# Mutating a minibinder against a Rhodocyclales c-type cytochrome

The target is a c-type cytochrome from Rhodocyclales.

Target sequence: MPLTATKRLRRLLATLALATGPALANEVADPNVVVDTSALAPLTASTPAGNPYRGQARAIEIGRNAFNQACARCHGVDAVNKGQVGPDLLRMDRACSRIADPSIRELCVLDNDDFFLKSVQDGKIRVGVVHMPAWKEVLSPAAIWTIRSFLESRRP

Starting binder sequence: MSRELFESLSPQNQRAFERLVRYGFIKEDDEEALFILEELEKNADFLLKSPSEIIDDFLEAKEKRRQ

Co-folded model of the target and the binder:
């Protein structure tokens, strides 16, 4: 009696475990995303603030692949917004382009660089609702900067 | 200038106002800007918006009010 009852309970628990599966994709960053940034200069404590890979063709190429692996399901393939869950990321720097003074325009871009890094690392969670998962355990700062560089290259 | 209105804004909206001044889009005493930012705060997705997105929405809203 105890062995048969134990085996049936284990089968039921196994079925429940399969039914509860992994979390929804938008609630947890995909741990299978891999971004190899070894071709790029490593980040150090002396790396200046802002995107260190801005305008670098290799970083843009890496960033496009990283974006489409990690971001596209919510933000659109190649950041082309077609009404997906996530906002249109190509509008991020639009206000900066309206600034006439080049030194002030650079401050605007640096402000957006900092916000982009922190937002990708920490995600966007409001009142217990995950609107964007945190990526800091999957994407290195270097990988995030390649994605930022890709988005910057996607001018209309 | 209404200090009470500025202080009633979220920290994110206060930061957006400071950026708007720093970037030269508004004066430090721009009361219309404070009212526009207060209206943007009523949007359901406001707390998810970056300061850059808030500034973009602000500039669009200001343009519409001039028409």
């Amino acid at each position: 009696m105890p062995l048969t009852a134990t085996k049936r309970l284990r089968r039921l628990l196994a079925t429940l475990a399969l039914a509860t599966g992994p979390a929804l994709a938008n609630e947890v960053a995909d741990p299978n995303v891999v971004v190899d940034t070894s071709a790029l200069a490593p980040l150090t404590a002396s790396t200046p603030a802002g995107n260190p890979y801005r305008g670098q063709a290799r970083a843009i190429e890496i960033g496009r692949n990283a974006f489409n692996q990690a971001c596209a399901r919510c933000h659109g393939v190649d950041a082309v917004n077609k009404g997906q869950v996530g906002p249109d990321l190509l509008r991020m720097d639009r206000a900066c382009s309206r600034i006439a003074d080049p030194s002030i325009r650079e401050l605007c871009v640096l402000d957006n660089d900092d916000f982009f890094l922190k937002s990708v690392q920490d995600g966007k969670i409001r009142v217990g609702v995950v609107h964007m998962p945190a990526w800091k355990e999957v994407l290195s700062p270097a990988a995030i900067w390649t994605i930022r560089s890709f988005l910057e290259s996607r001018r209309p | 200038m209404s200090r009470e209105l500025f202080e009633s804004l979220s920290p994110q909206n206060q930061r957006a106002f400071e950026r708007l001044v720093r970037y030269g889009f508004i004066k430090e005493d721009d009361e219309e800007a404070l009212f526009i930012l207060e209206e943007l705060e009523k949007n359901a997705d406001f707390l998810l918006k970056s300061p850059s997105e808030i500034i973009d929405d602000f500039l669009e809203a200001k343009e519409k009010r001039r028409q």

All structures and binding effects described here are computed, and none has been measured.

## 1. Y23->F and S52->M

With Y23->F and S52->M built in, the binder is predicted to be a looser partner. Binder Y23, in helix 2, rests against target I99, I104 and C108 and hydrogen-bonds to target D111. Phenylalanine keeps the packing and adds target L107, but lacks the hydroxyl for that bond. In helix 4, binder M52 only leans on target N112, whereas serine hydrogen-bonds to it and to the target M92 backbone. Either polar loss could be responsible, and the starting sequence remains the working design.

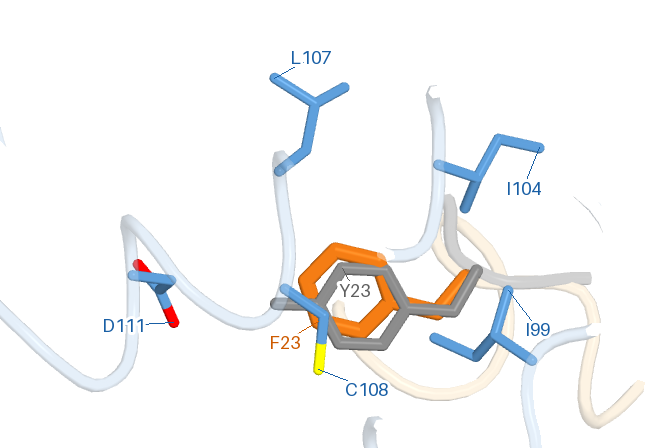
Y23->F, with the old side chain gray, the new one orange, and target I99, I104, L107, C108 and D111 blue. Here and below, any dashes link polar atoms that lie close in one sampled model; some don't hold up in repeat predictions, and the text doesn't count them.

## 2. A44->P

Set against the working design, the A44->P variant is indistinguishable in computed binding. This binder loop alanine has no stable target contact, and proline only grazes target R126. Nearby, binder S52 gains hydrogen bonds to the target backbone, while binder R19 loses its bond to target N112. These shifts bring no net benefit, and A44 stays.

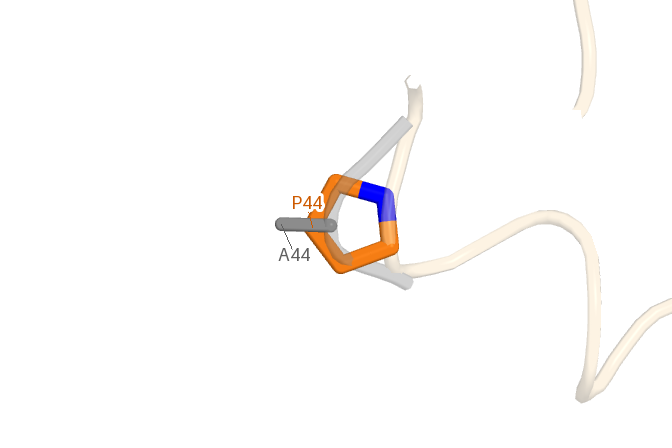
A44->P, with no target residue near enough to draw.

## 3. Y23->S and L59->V

The variant with Y23->S and L59->V is predicted to perform far worse than the working design. Serine removes the ring lying against target I99, I104 and C108, and valine shortens the side chain that meets target R98. The complex cannot be modelled reliably, so the new contacts are unknown, and this pair alone cannot apportion the blame.

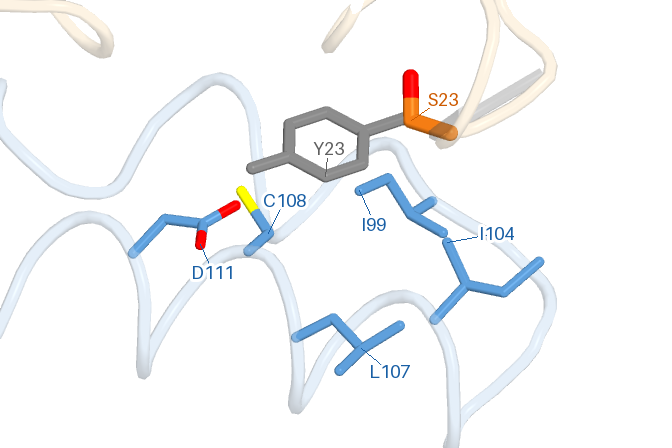
Y23->S, overlaid on the working design's pose, with target I99, I104, L107, C108 and D111.

## 4. F25->D

Next is F25->D, whose predicted binding is probably indistinguishable from the working design's. In a binder loop, F25 lies against target R98 and I99, whereas aspartate forms a salt bridge with that arginine. Charge pairing seems to compensate for the lost packing without improving on it, so F25 stays.

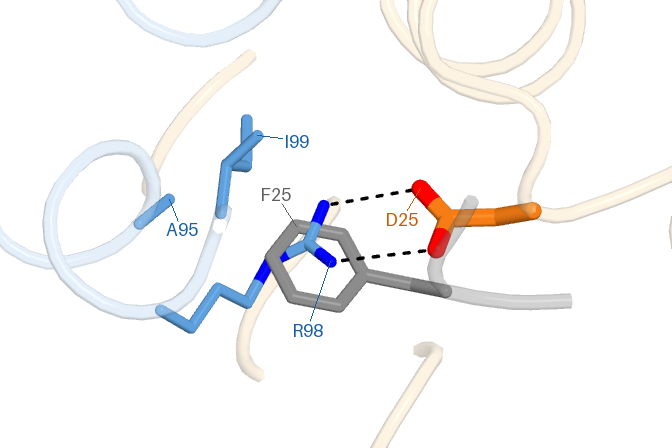
F25->D beside target A95, R98 and I99.

## 5. R19->M and L59->K

With R19->M and L59->K, modelled binding parallels that of the working design. Binder R19 contacts target D111 and hydrogen-bonds to target N112, while methionine merely brushes the aspartate. Binder K59 gives up leucine's contact with target R98 and finds no lasting replacement. Neither original side chain appears essential here, though the contacts do not explain why these losses cost so little. Neither mutation is kept.

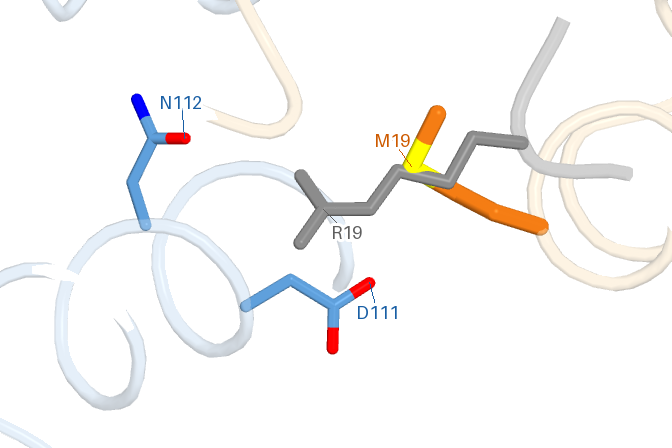
R19->M beside target D111 and N112.

## 6. Y23->S

Relative to the working design, Y23->S alone is predicted to weaken the association greatly, leaving no dependable bound arrangement. This isolates one half of variant 3 and shows that replacing the tyrosine is enough for a large loss. Serine has a hydroxyl too, but is presumably too short to reach target D111 or cover the neighbouring hydrophobic patch.

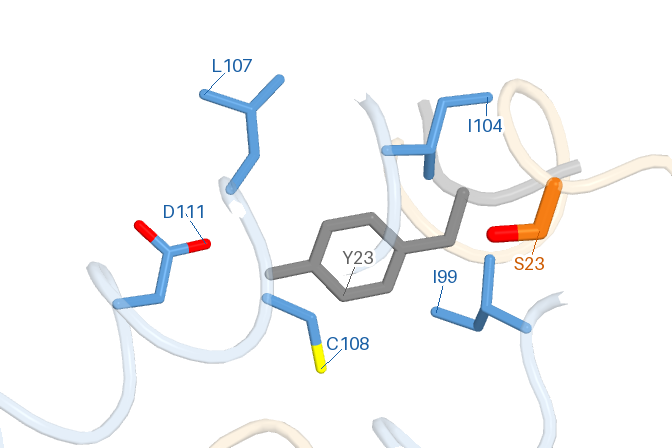
Y23->S with target I99, I104, L107, C108 and D111.

## 7. Y23->E

If Y23->E is introduced, the target is expected to find the binder a far looser partner. There is no trustworthy model of the new contacts. Glutamate would plausibly put a negative charge against hydrophobic target I99 and I104, and close to the like charge of target D111.

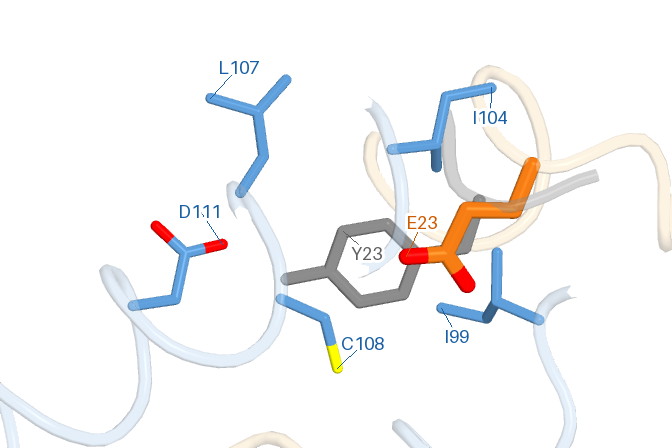
Y23->E with target I99, I104, L107, C108 and D111.

## 8. R22->N and Y23->W

Compared with the working design, the variant carrying R22->N and Y23->W has far inferior predicted binding, and its placement on the target is uncertain. Asparagine cannot reproduce the salt bridge from binder R22 to target D111, and tryptophan may be too bulky for the tyrosine's site. Either or both could cause the loss.

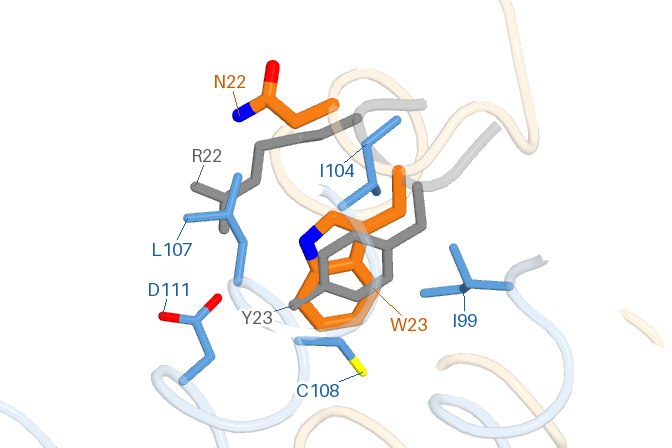
R22->N and Y23->W with target I99, I104, L107, C108 and D111.

## 9. R19->N and S52->T

Against the target, the R19->N and S52->T variant is computed to perform worse than the working design. The shorter binder N19 loses arginine's contacts with target D111 and N112. Binder T52 keeps the hydrogen bond to the target M92 backbone, but touches target N112 without bonding to it. Losing both bonds to that asparagine may explain the decline, although neither mutation is tested alone.

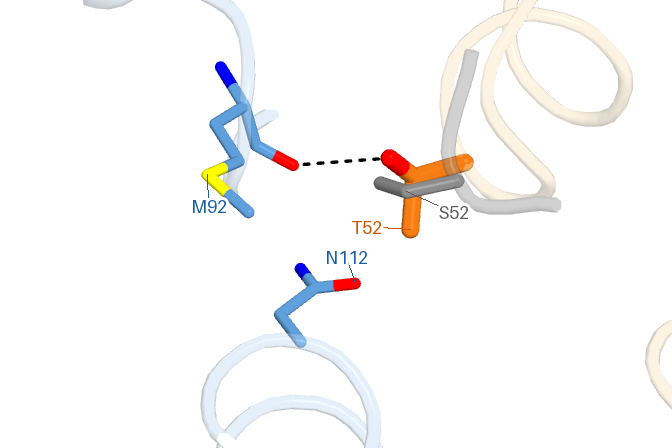
S52->T beside target M92 and N112.

## 10. E53->M

Next is E53->M, predicted to bind more tightly than the working design. Binder E53, in helix 4, only skims target P87. Methionine settles against target P87 and L89, and binder L48 also gains contact with that proline. A flexible, nonpolar side chain likely suits these hydrophobic neighbours better than a carboxylate does. M53 joins the working design.

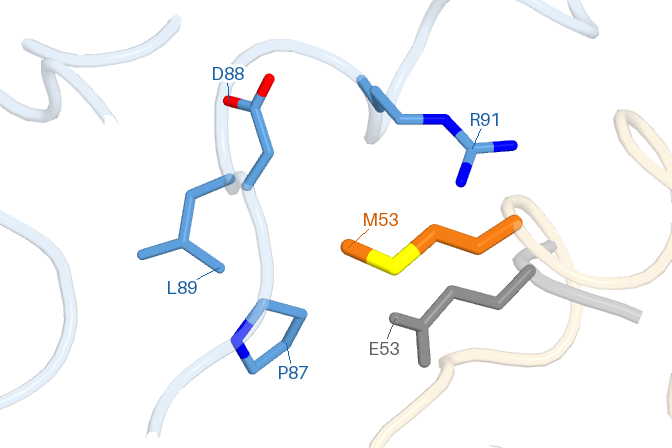
E53->M beside target P87, D88, L89 and R91.

## 11. R15->L and L47->F

The predicted binding of the R15->L and L47->F variant parallels that of the updated working design. Binder L15 loses arginine's faint contact with target F115. In the binder loop, F47 retains leucine's contacts with target R126 and H131 and extends to target K124. Touching more of the target brings no evident gain in this pair, and neither mutation is adopted.

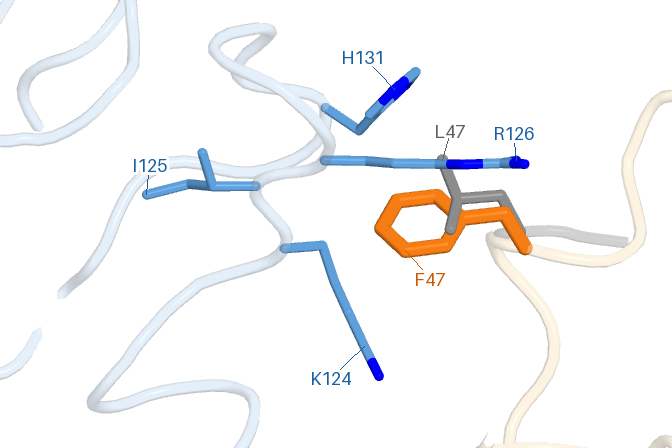
L47->F beside target K124, I125, R126 and H131.

## 12. N43->M

Relative to the working design, N43->M sharply weakens the computed association, and no reliable complex emerges. Binder N43, in helix 3, makes no persistent target contact, so the contacts do not explain this result. The asparagine might help shape the binder ahead of its contacting loop, but that is conjecture.

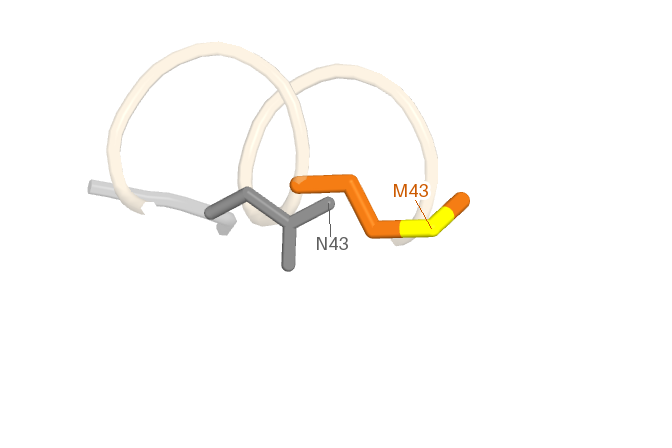
N43->M, overlaid on the working design's pose, with no target residue near enough to draw.

## 13. R19->K and E60->N

With R19->K and E60->N built in, the binder is predicted to be an essentially unchanged partner. Binder R19 now hydrogen-bonds to target N112 and the target D111 backbone, while lysine hardly reaches the aspartate. Binder N60 turns glutamate's marginal contact with target R98 into a hydrogen bond. The loss and gain may cancel, or both may be small. The working design stays as it is.

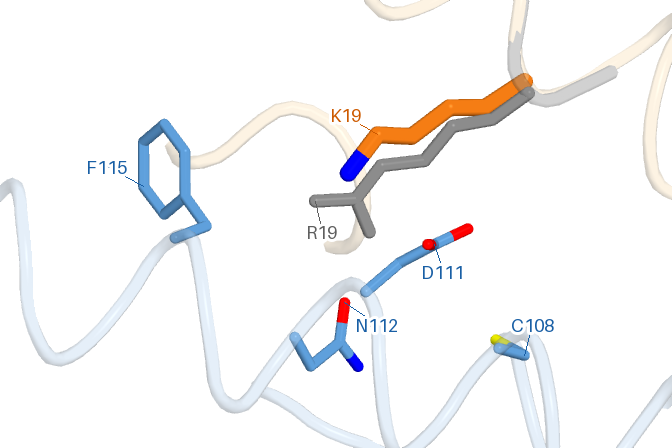
R19->K with target C108, D111, N112 and F115.

## 14. R19->F and P51->F

Set against the working design, the R19->F and P51->F variant is far inferior in modelled binding, with no credible bound geometry. Phenylalanine cannot make the side-chain hydrogen bonds of binder R19. Binder P51 sits against target F115 early in helix 4, where a larger ring might crowd the interface or alter the helix. The two effects cannot be separated.

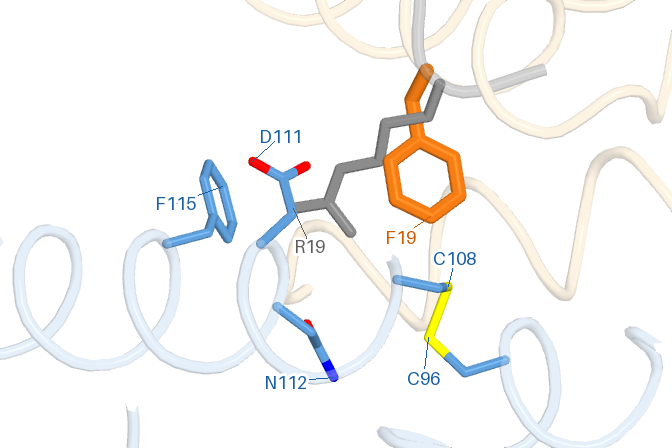
R19->F with target C96, C108, D111, N112 and F115.

## 15. R19->H and M53->E

The variant with R19->H and M53->E is predicted to perform far worse than the working design. Binder H19 loses arginine's hydrogen bonds and scarcely meets target D111. Binder E53 leaves target P87 and L89 for target M92, and the salt bridge from binder D56 to target R91 disappears. Undoing variant 10 probably accounts for part of the loss, and histidine may add to it.

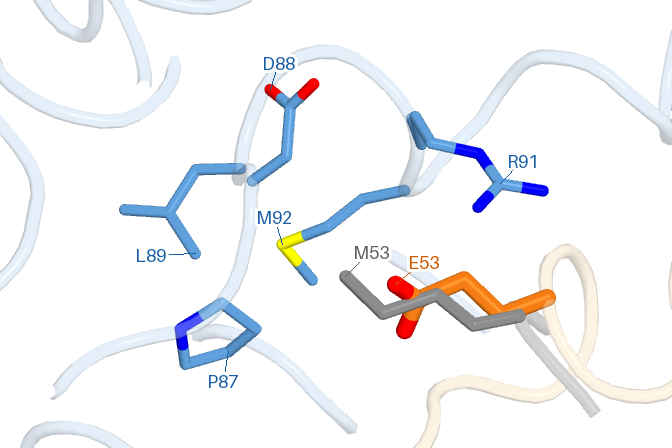
M53->E with target P87, D88, L89, R91 and M92.

## 16. S52->T and E60->D

Next come S52->T and E60->D, together expected to bind more tightly than the working design. At this stage binder S52 bonds only to the target M92 backbone. Threonine keeps that bond and adds both packing and a hydrogen bond with target N112. Binder D60 forms a salt bridge with target R98, which the longer glutamate only brushes.

Both mutations are carried forward, but neither earns sole credit. T52 also appears in the poorer variant 9, so its value may depend on its neighbours, or the accompanying mutations may drive both results.

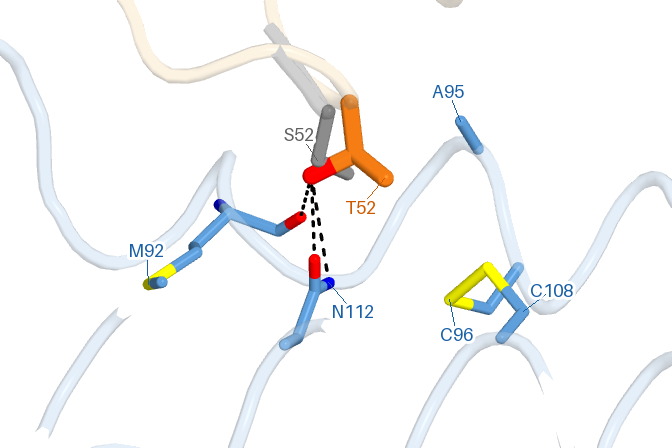
S52->T with target M92, A95, C96, C108 and N112.

## 17. L48->Q and K49->Y

In predicted binding, the L48->Q and K49->Y variant outperforms the working design. In the binder loop, Q48 keeps leucine's contact with target P87 but lets go of target H131. Binder K49 holds a positive charge near target R91, whereas neutral tyrosine lightly touches target R91 and F115. Binder S50 also gains contact with target M92, and the binder M53 backbone bonds to target R91. Relief of charge repulsion is a plausible explanation, though no variant isolates it. Both mutations are kept.

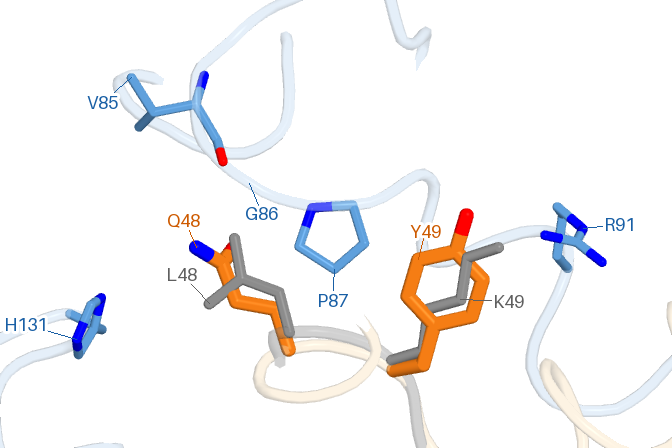
L48->Q and K49->Y with target V85, G86, P87, R91 and H131.

## The final design and what the target favors

Variant 17 is the best design overall, carrying L48->Q, K49->Y, S52->T, E53->M and E60->D. It is predicted to bind far better than the start, and its interface is modelled with confidence.

Final binder sequence: MSRELFESLSPQNQRAFERLVRYGFIKEDDEEALFILEELEKNADFLQYSPTMIIDDFLDAKEKRRQ

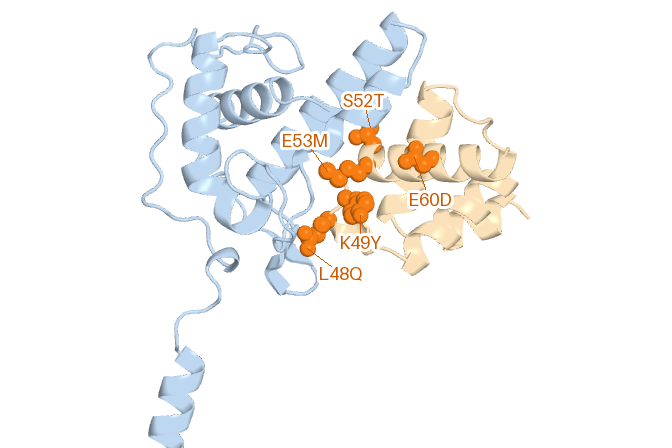
The final complex, with the target pale blue, the binder pale orange, and side chains that differ from the start as orange spheres.

In binder helix 2, the predictions favor tyrosine at position 23, covering target I99, I104 and C108 while bonding to target D111. Binder R22 pairs with the same aspartate. Binder R19 is a reasonable choice beside them, although variants with methionine or lysine there hold level.

In binder helix 4, they favor nonpolar M53 near target L89, the only gain traced to a single mutation. The best design also places compact P51 against target F115, a small hydroxyl side chain at 52 between target M92 and N112, and hydrophobic I55 against target A95. Acidic binder D56, D57 and D60 meet the basic surface of target R91, R94 and R98, and an uncharged binder residue 49 appears to suit that neighbourhood.

The predictions argue most directly against serine or glutamate at binder position 23 and against methionine in place of binder N43. More tentatively, because the evidence comes from paired mutations, they discourage other aromatic rings at binder position 23, removing the charge at 22, asparagine, histidine or phenylalanine at 19, and bulky side chains at 51 or 52.